User: The target is a GAF domain-containing protein from Comamonadaceae, possibly just one domain of it, and the binder is a 90-residue minibinder.

Target: MSTAVATPVHEFEQVLRTEGVVAGLRFLNQRVEHRCTAIYRLEAMTVRNLYLYDREGALLPESLGVVPLDDSFCQHAIREGAFLTDDSRVDSRVDGSPFKGVVLAYHGIPLVDKNGELFGTLCHFDFEPRRLSDQEFEFLHEAARVLSTHL

Starting binder: MSEEELEKRAKEILEKARKKERVKLDIEDYEVLMEVIKSSGKFSFKKLPIFRFAVYVDEEGRIYLITVDVDKKDEKIEGVWINELYYFSQ

What does the site look like?

Model: It combines target strand residues L42, P110 and V112, helical stretches around R79 and H141, and loop residues including N115 and L118, mixing hydrophobic and charged surfaces. All structures and effects here are computed predictions, with no experimental confirmation. Each variant carries mutations in the binder and is compared with the reference, the best design so far.

User: Quick check on P49Y with I50V: gain, loss or wash?

Model: A predicted loss. Binder Y49 rests against target M45 as the proline does, but the shorter V50 no longer reaches target L69. Binder F53 also leaves target L42, and binder L85 leaves target G81. Reduced nonpolar contact may be the cost, though neither mutation is isolated.

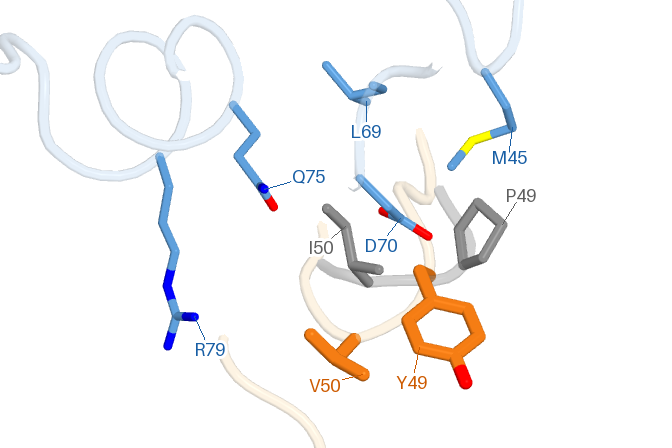
I50V and P49Y near target M45, L69 and R79, with old side chains in gray, new ones in orange and target residues in blue. Each close-up shows one of several predicted models, with close polar atoms joined by dashes; a bond that most other predictions lack is treated as absent in the text.

User: How do F53W and S89I alter the interaction?

Model: They are predicted to diminish it. On the binder's second strand, F53 touches target L42 and L118, whereas W53 keeps only L118. Loop residue I89 just grazes target H141, where serine has no lasting contact. The bulkier indole may fit this hydrophobic patch less well.

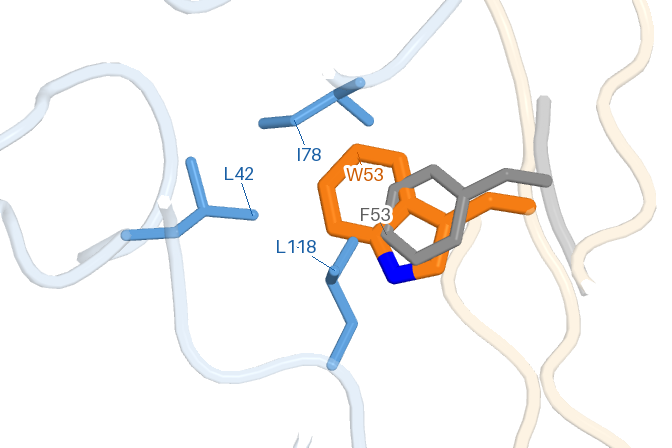
F53W with target L42, I78 and L118.

User: Does binding rise after V55K and L85I?

Model: No, predicted binding falls sharply, and the binder has no reliable placement. In the reference, binder V55 meets target L118, and binder L85 meets target G81 and P110. A charge beside a leucine or altered branching beside a proline could be disruptive, but there are no new contacts to judge by.

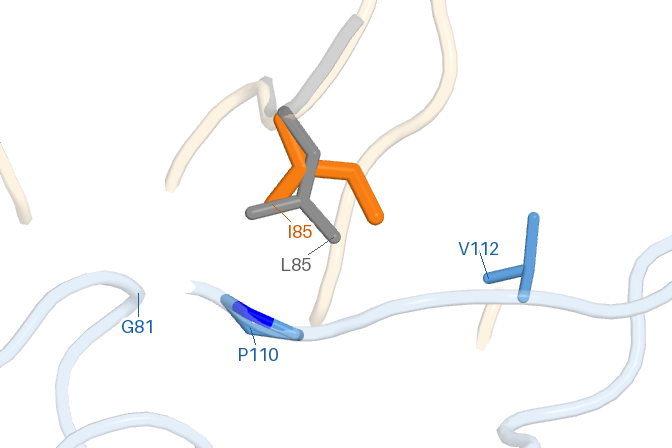
L85I with target G81, P110 and V112.

User: Is R52H with V55G better, worse or a tie?

Model: Better in the prediction, so this becomes the reference. Binder position 52 stays out of contact, while G55 gives up target L118 and only brushes G116. The binder shifts, bringing its L48 to target L69, its F53 from target L42 to I78, and its V57 to target N115. Binder R22 and Y86 lose hydrogen bonds to the backbone of target R79 and P110, respectively. Removing the valine side chain may permit a better seating, although R52H could contribute.

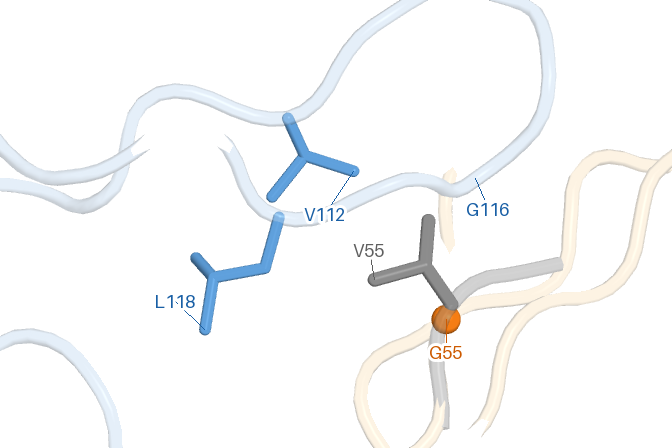
V55G with target V112, G116 and L118.

User: F43Y plus F53L: gain, loss or wash?

Model: A large predicted loss. The backbone hydrogen bond between binder F43, on the first strand, and target N115 disappears with tyrosine. Binder L53 still touches target I78 and L118, perhaps less fully than a ring, and binder Y86 loses a backbone hydrogen bond to target H141. Either mutation could be responsible.

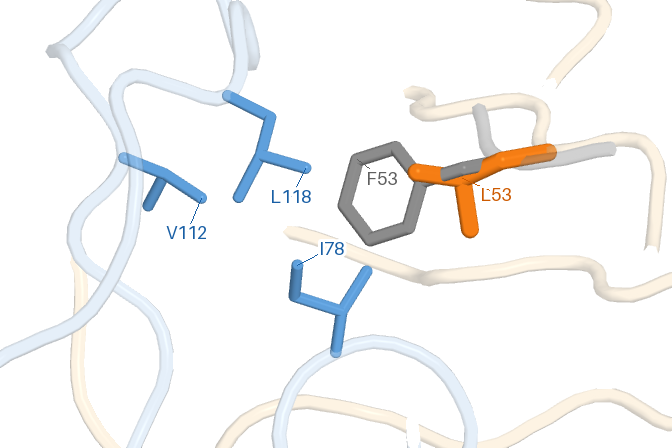
F53L with target I78, V112 and L118.

User: What do G55R and D69I do to the interaction?

Model: The prediction is a much weaker interaction, with no dependable pose. Arginine puts a long, charged side chain where binder G55 skims target G116. Isoleucine removes the carboxylate that binder D69, on the third strand, uses for a salt bridge with target R79. Crowding and loss of that charge pair are both plausible causes.

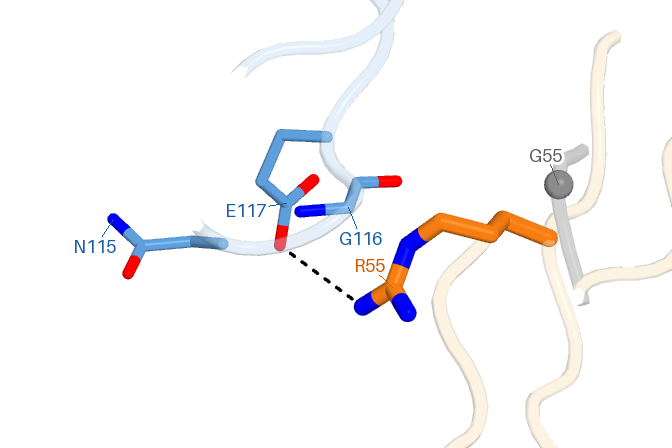
G55R with target N115, G116 and E117.

User: Does L48F raise binding?

Model: Yes, predicted binding rises, and the mutation joins the reference. Binder L48, on the first strand, touches target L42 and L69, and phenylalanine keeps both while adding M45. The broad ring probably covers this hydrophobic patch more completely. Elsewhere, binder K46 gains target L42, and binder Y86 trades its hydrogen bond to target H141 for one to the V112 backbone.

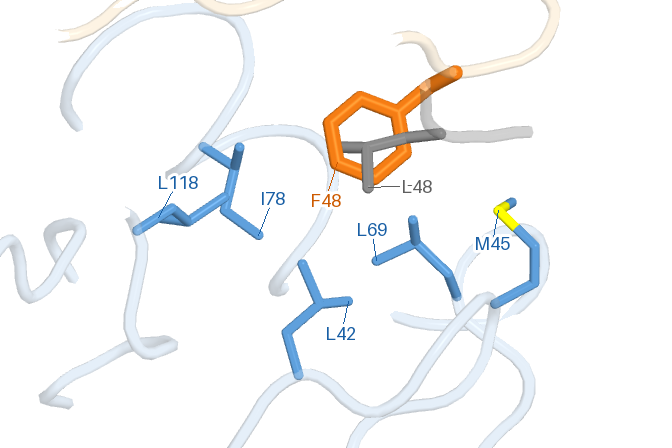
L48F with target L42, M45, L69, I78 and L118.

User: How would you tag F51Y with S89K: better, worse or tie?

Model: Far worse, as modelled. Binder F51, on the second strand, lies against target I78 and R79, but tyrosine exchanges I78 for L69. Binder F48 loses target M45 and L69, and K89 makes no lasting contact. Salt bridges form from binder R22 to target E80 and binder K46 to target E117, yet do not compensate. The added hydroxyl may unsettle the neighboring rings, though S89K is not excluded.

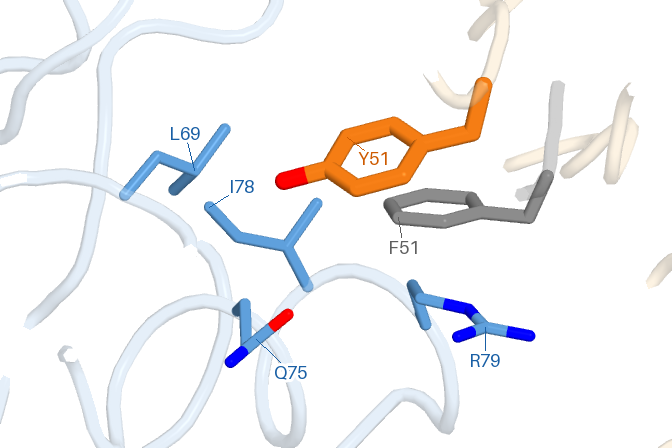
F51Y with target L69, Q75, I78 and R79.

User: Are K42R and V80A a gain, a loss or a wash?

Model: A predicted gain, and both enter the reference. Binder loop residue K42 lightly touches target K114 and N115, while R42 has no persistent partner. Binder position 80 stays clear of the target either way. Binder Y86 adds close contact with target V112, but the contacts at the mutated positions do not explain the improvement.

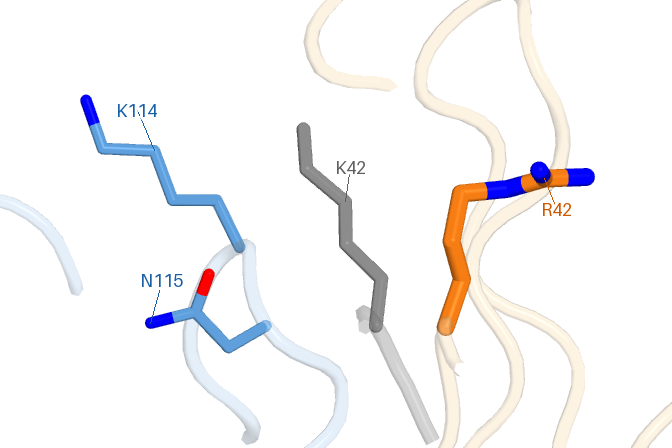
K42R with target K114 and N115.

User: How does the interaction respond to N83E and Y86R?

Model: It is predicted to weaken greatly. On the binder's fourth strand, Y86 hydrogen-bonds to the target V112 backbone and nestles against V112, H141, A144 and R145. Arginine keeps only H141 of these, moving toward F137 and forming a salt bridge with E138. Binder K20 loses its own bridge to E138, and binder E83 only grazes target E80 and G81. Arginine seems to displace an existing charge pair while sacrificing the ring's fit, although N83E may share the blame.

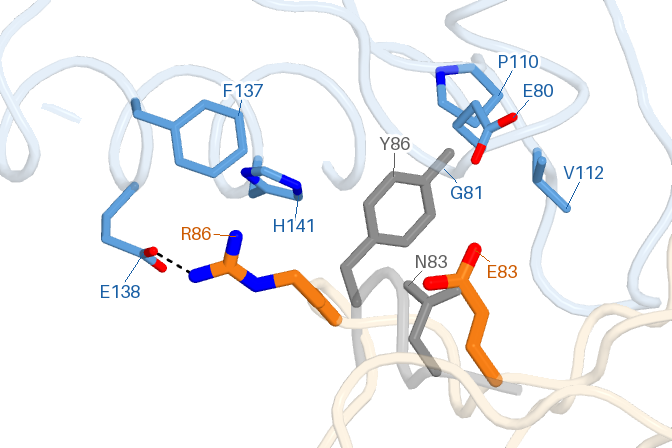
Y86R and N83E with target E80, G81, V112, F137, E138 and H141.

User: Does binding go up with K46Q and F48L?

Model: No, it drops steeply in the prediction. Binder Q46 replaces lysine's contact with target L42 by a hydrogen bond to the target L118 backbone. In this reference binder F48 spans target L42, L69 and L118, and leucine lets go of L118. Binder K20 also loses target E138 and H141, suggesting an effect across the interface.

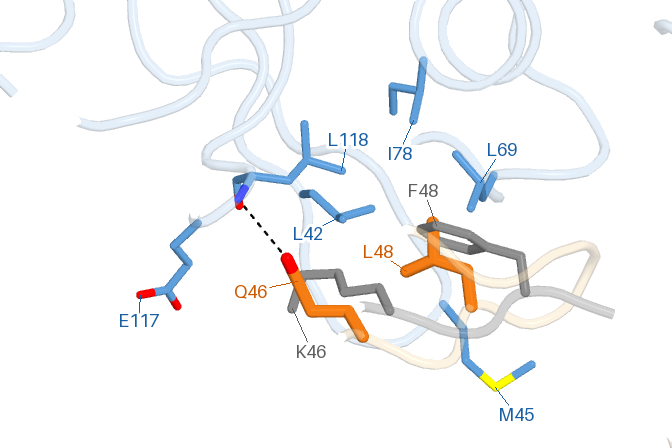
F48L and K46Q with target L42, L69, E117 and L118.

User: Better, worse or tie for S39K with I50G?

Model: A predicted tie, so the reference stays. Binder position 39, in the second helix, is away from the target with either residue. Binder I50 has no lasting contact in this reference, so glycine probably sacrifices little. Its new backbone hydrogen bond to target R79 brings no evident benefit.

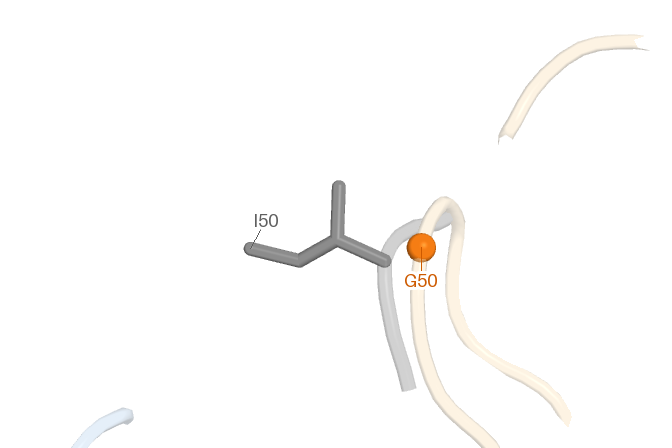
I50G, with no target residue near enough to be drawn.

User: And E21K with S89P: gain, loss or wash?

Model: A wash, by prediction. Both are binder loop positions without a regular target partner before or after, which may be why a charge reversal and a proline are tolerated. Binder L65 gains target P110, while binder K20 loses some contact with target E138.

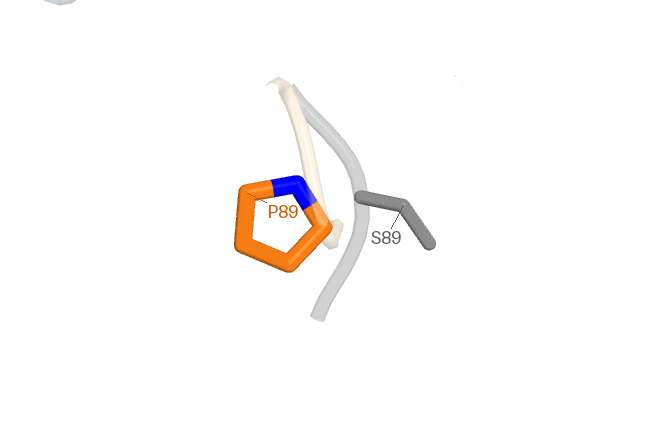
S89P, with no target residue within drawing range.

User: How does F48L alone alter the interaction?

Model: It strongly diminishes the predicted interaction. Leucine again holds target L42 and L69 but misses L118. Binder K20 draws away from target E138 and H141, and binder Y86 loses close contact with target V112. New contacts from binder I50 to target L69 and Q75 do not make up for it. F48L therefore suffices for a large loss without K46Q, and the ring may help seat the whole binder.

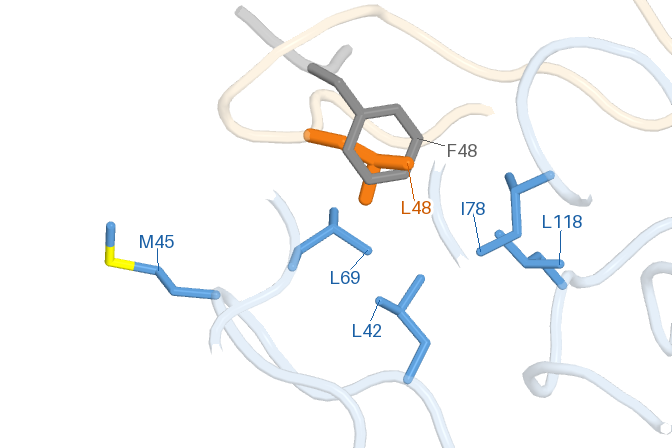
F48L with target L42, M45, L69, I78 and L118.

User: Does S89P by itself increase binding?

Model: No, predicted binding stays about flat. Binder S89 has no stable contact, and proline merely brushes target R145. This position near the end of the chain seems too peripheral for that to matter.

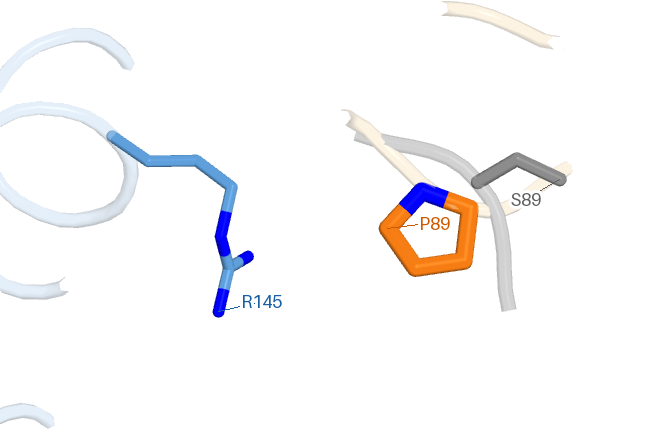
S89P beside target R145.

User: Tag I63A with S89P as better, worse or tie.

Model: A tie in the prediction. Alanine removes the contacts that binder I63, on the third strand, makes with target V112 and K114, while P89 leans on target R145. Binder F43 and S44 gain hydrogen bonds to the backbone of target N115 and G116, respectively, which may offset the loss. Since S89P alone changes little, I63 appears dispensable here.

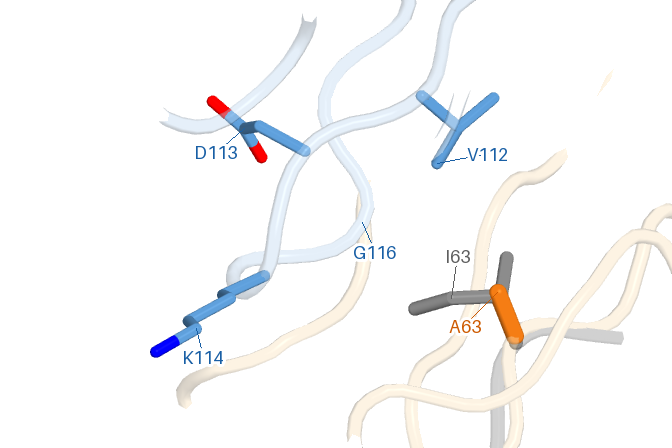
I63A with target V112, D113, K114 and G116.

User: Is V57I a gain, a loss or a wash?

Model: A predicted wash. Binder V57, on the second strand, touches target N115, and isoleucine touches the neighboring K114 instead. The extra carbon apparently just exchanges one contact with this polar loop for another.

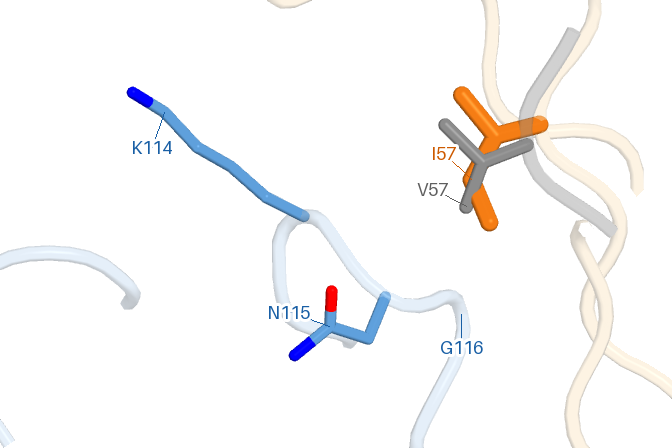
V57I with target K114, N115 and G116.

User: Which design comes out best overall?

Model: The one carrying K42R, L48F, R52H, V55G and V80A. Its predicted binding is far better than the start's, and its interface is modelled with confidence.

Final binder: MSEEELEKRAKEILEKARKKERVKLDIEDYEVLMEVIKSSGRFSFKKFPIFHFAGYVDEEGRIYLITVDVDKKDEKIEGAWINELYYFSQ

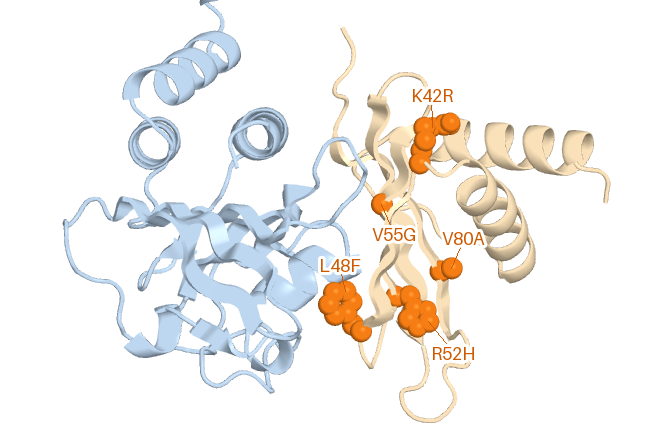
The final complex, with the target in pale blue, the binder in pale orange and side chains that differ from the start as orange spheres.

User: What does this target want from a binder?

Model: The predictions favor aromatic side chains against its hydrophobic surface. The clearest case is binder F48, over target L42, L69 and L118, where leucine does worse in both directions of the swap. Binder F51 on target I78 and R79, F53 on target I78 and L118, and Y86 between target V112 and the H141 helix also look worth keeping, though their replacements all come with a second mutation.

Around this core, the favored design pairs binder D69 with target R79 and binder K20 with target E138. Binder T67 and Y86 hydrogen-bond to the target backbone, and binder L85 covers target P110 and V112. Glycine appears to suit binder position 55, while positions 21, 39, 50, 57, 63 and 89 tolerate certain changes in the final design.

The predictions argue against shrinking F48 and, less directly, against long, positively charged side chains at binder position 55, resizing F53, or trading ring contacts for extra salt bridges.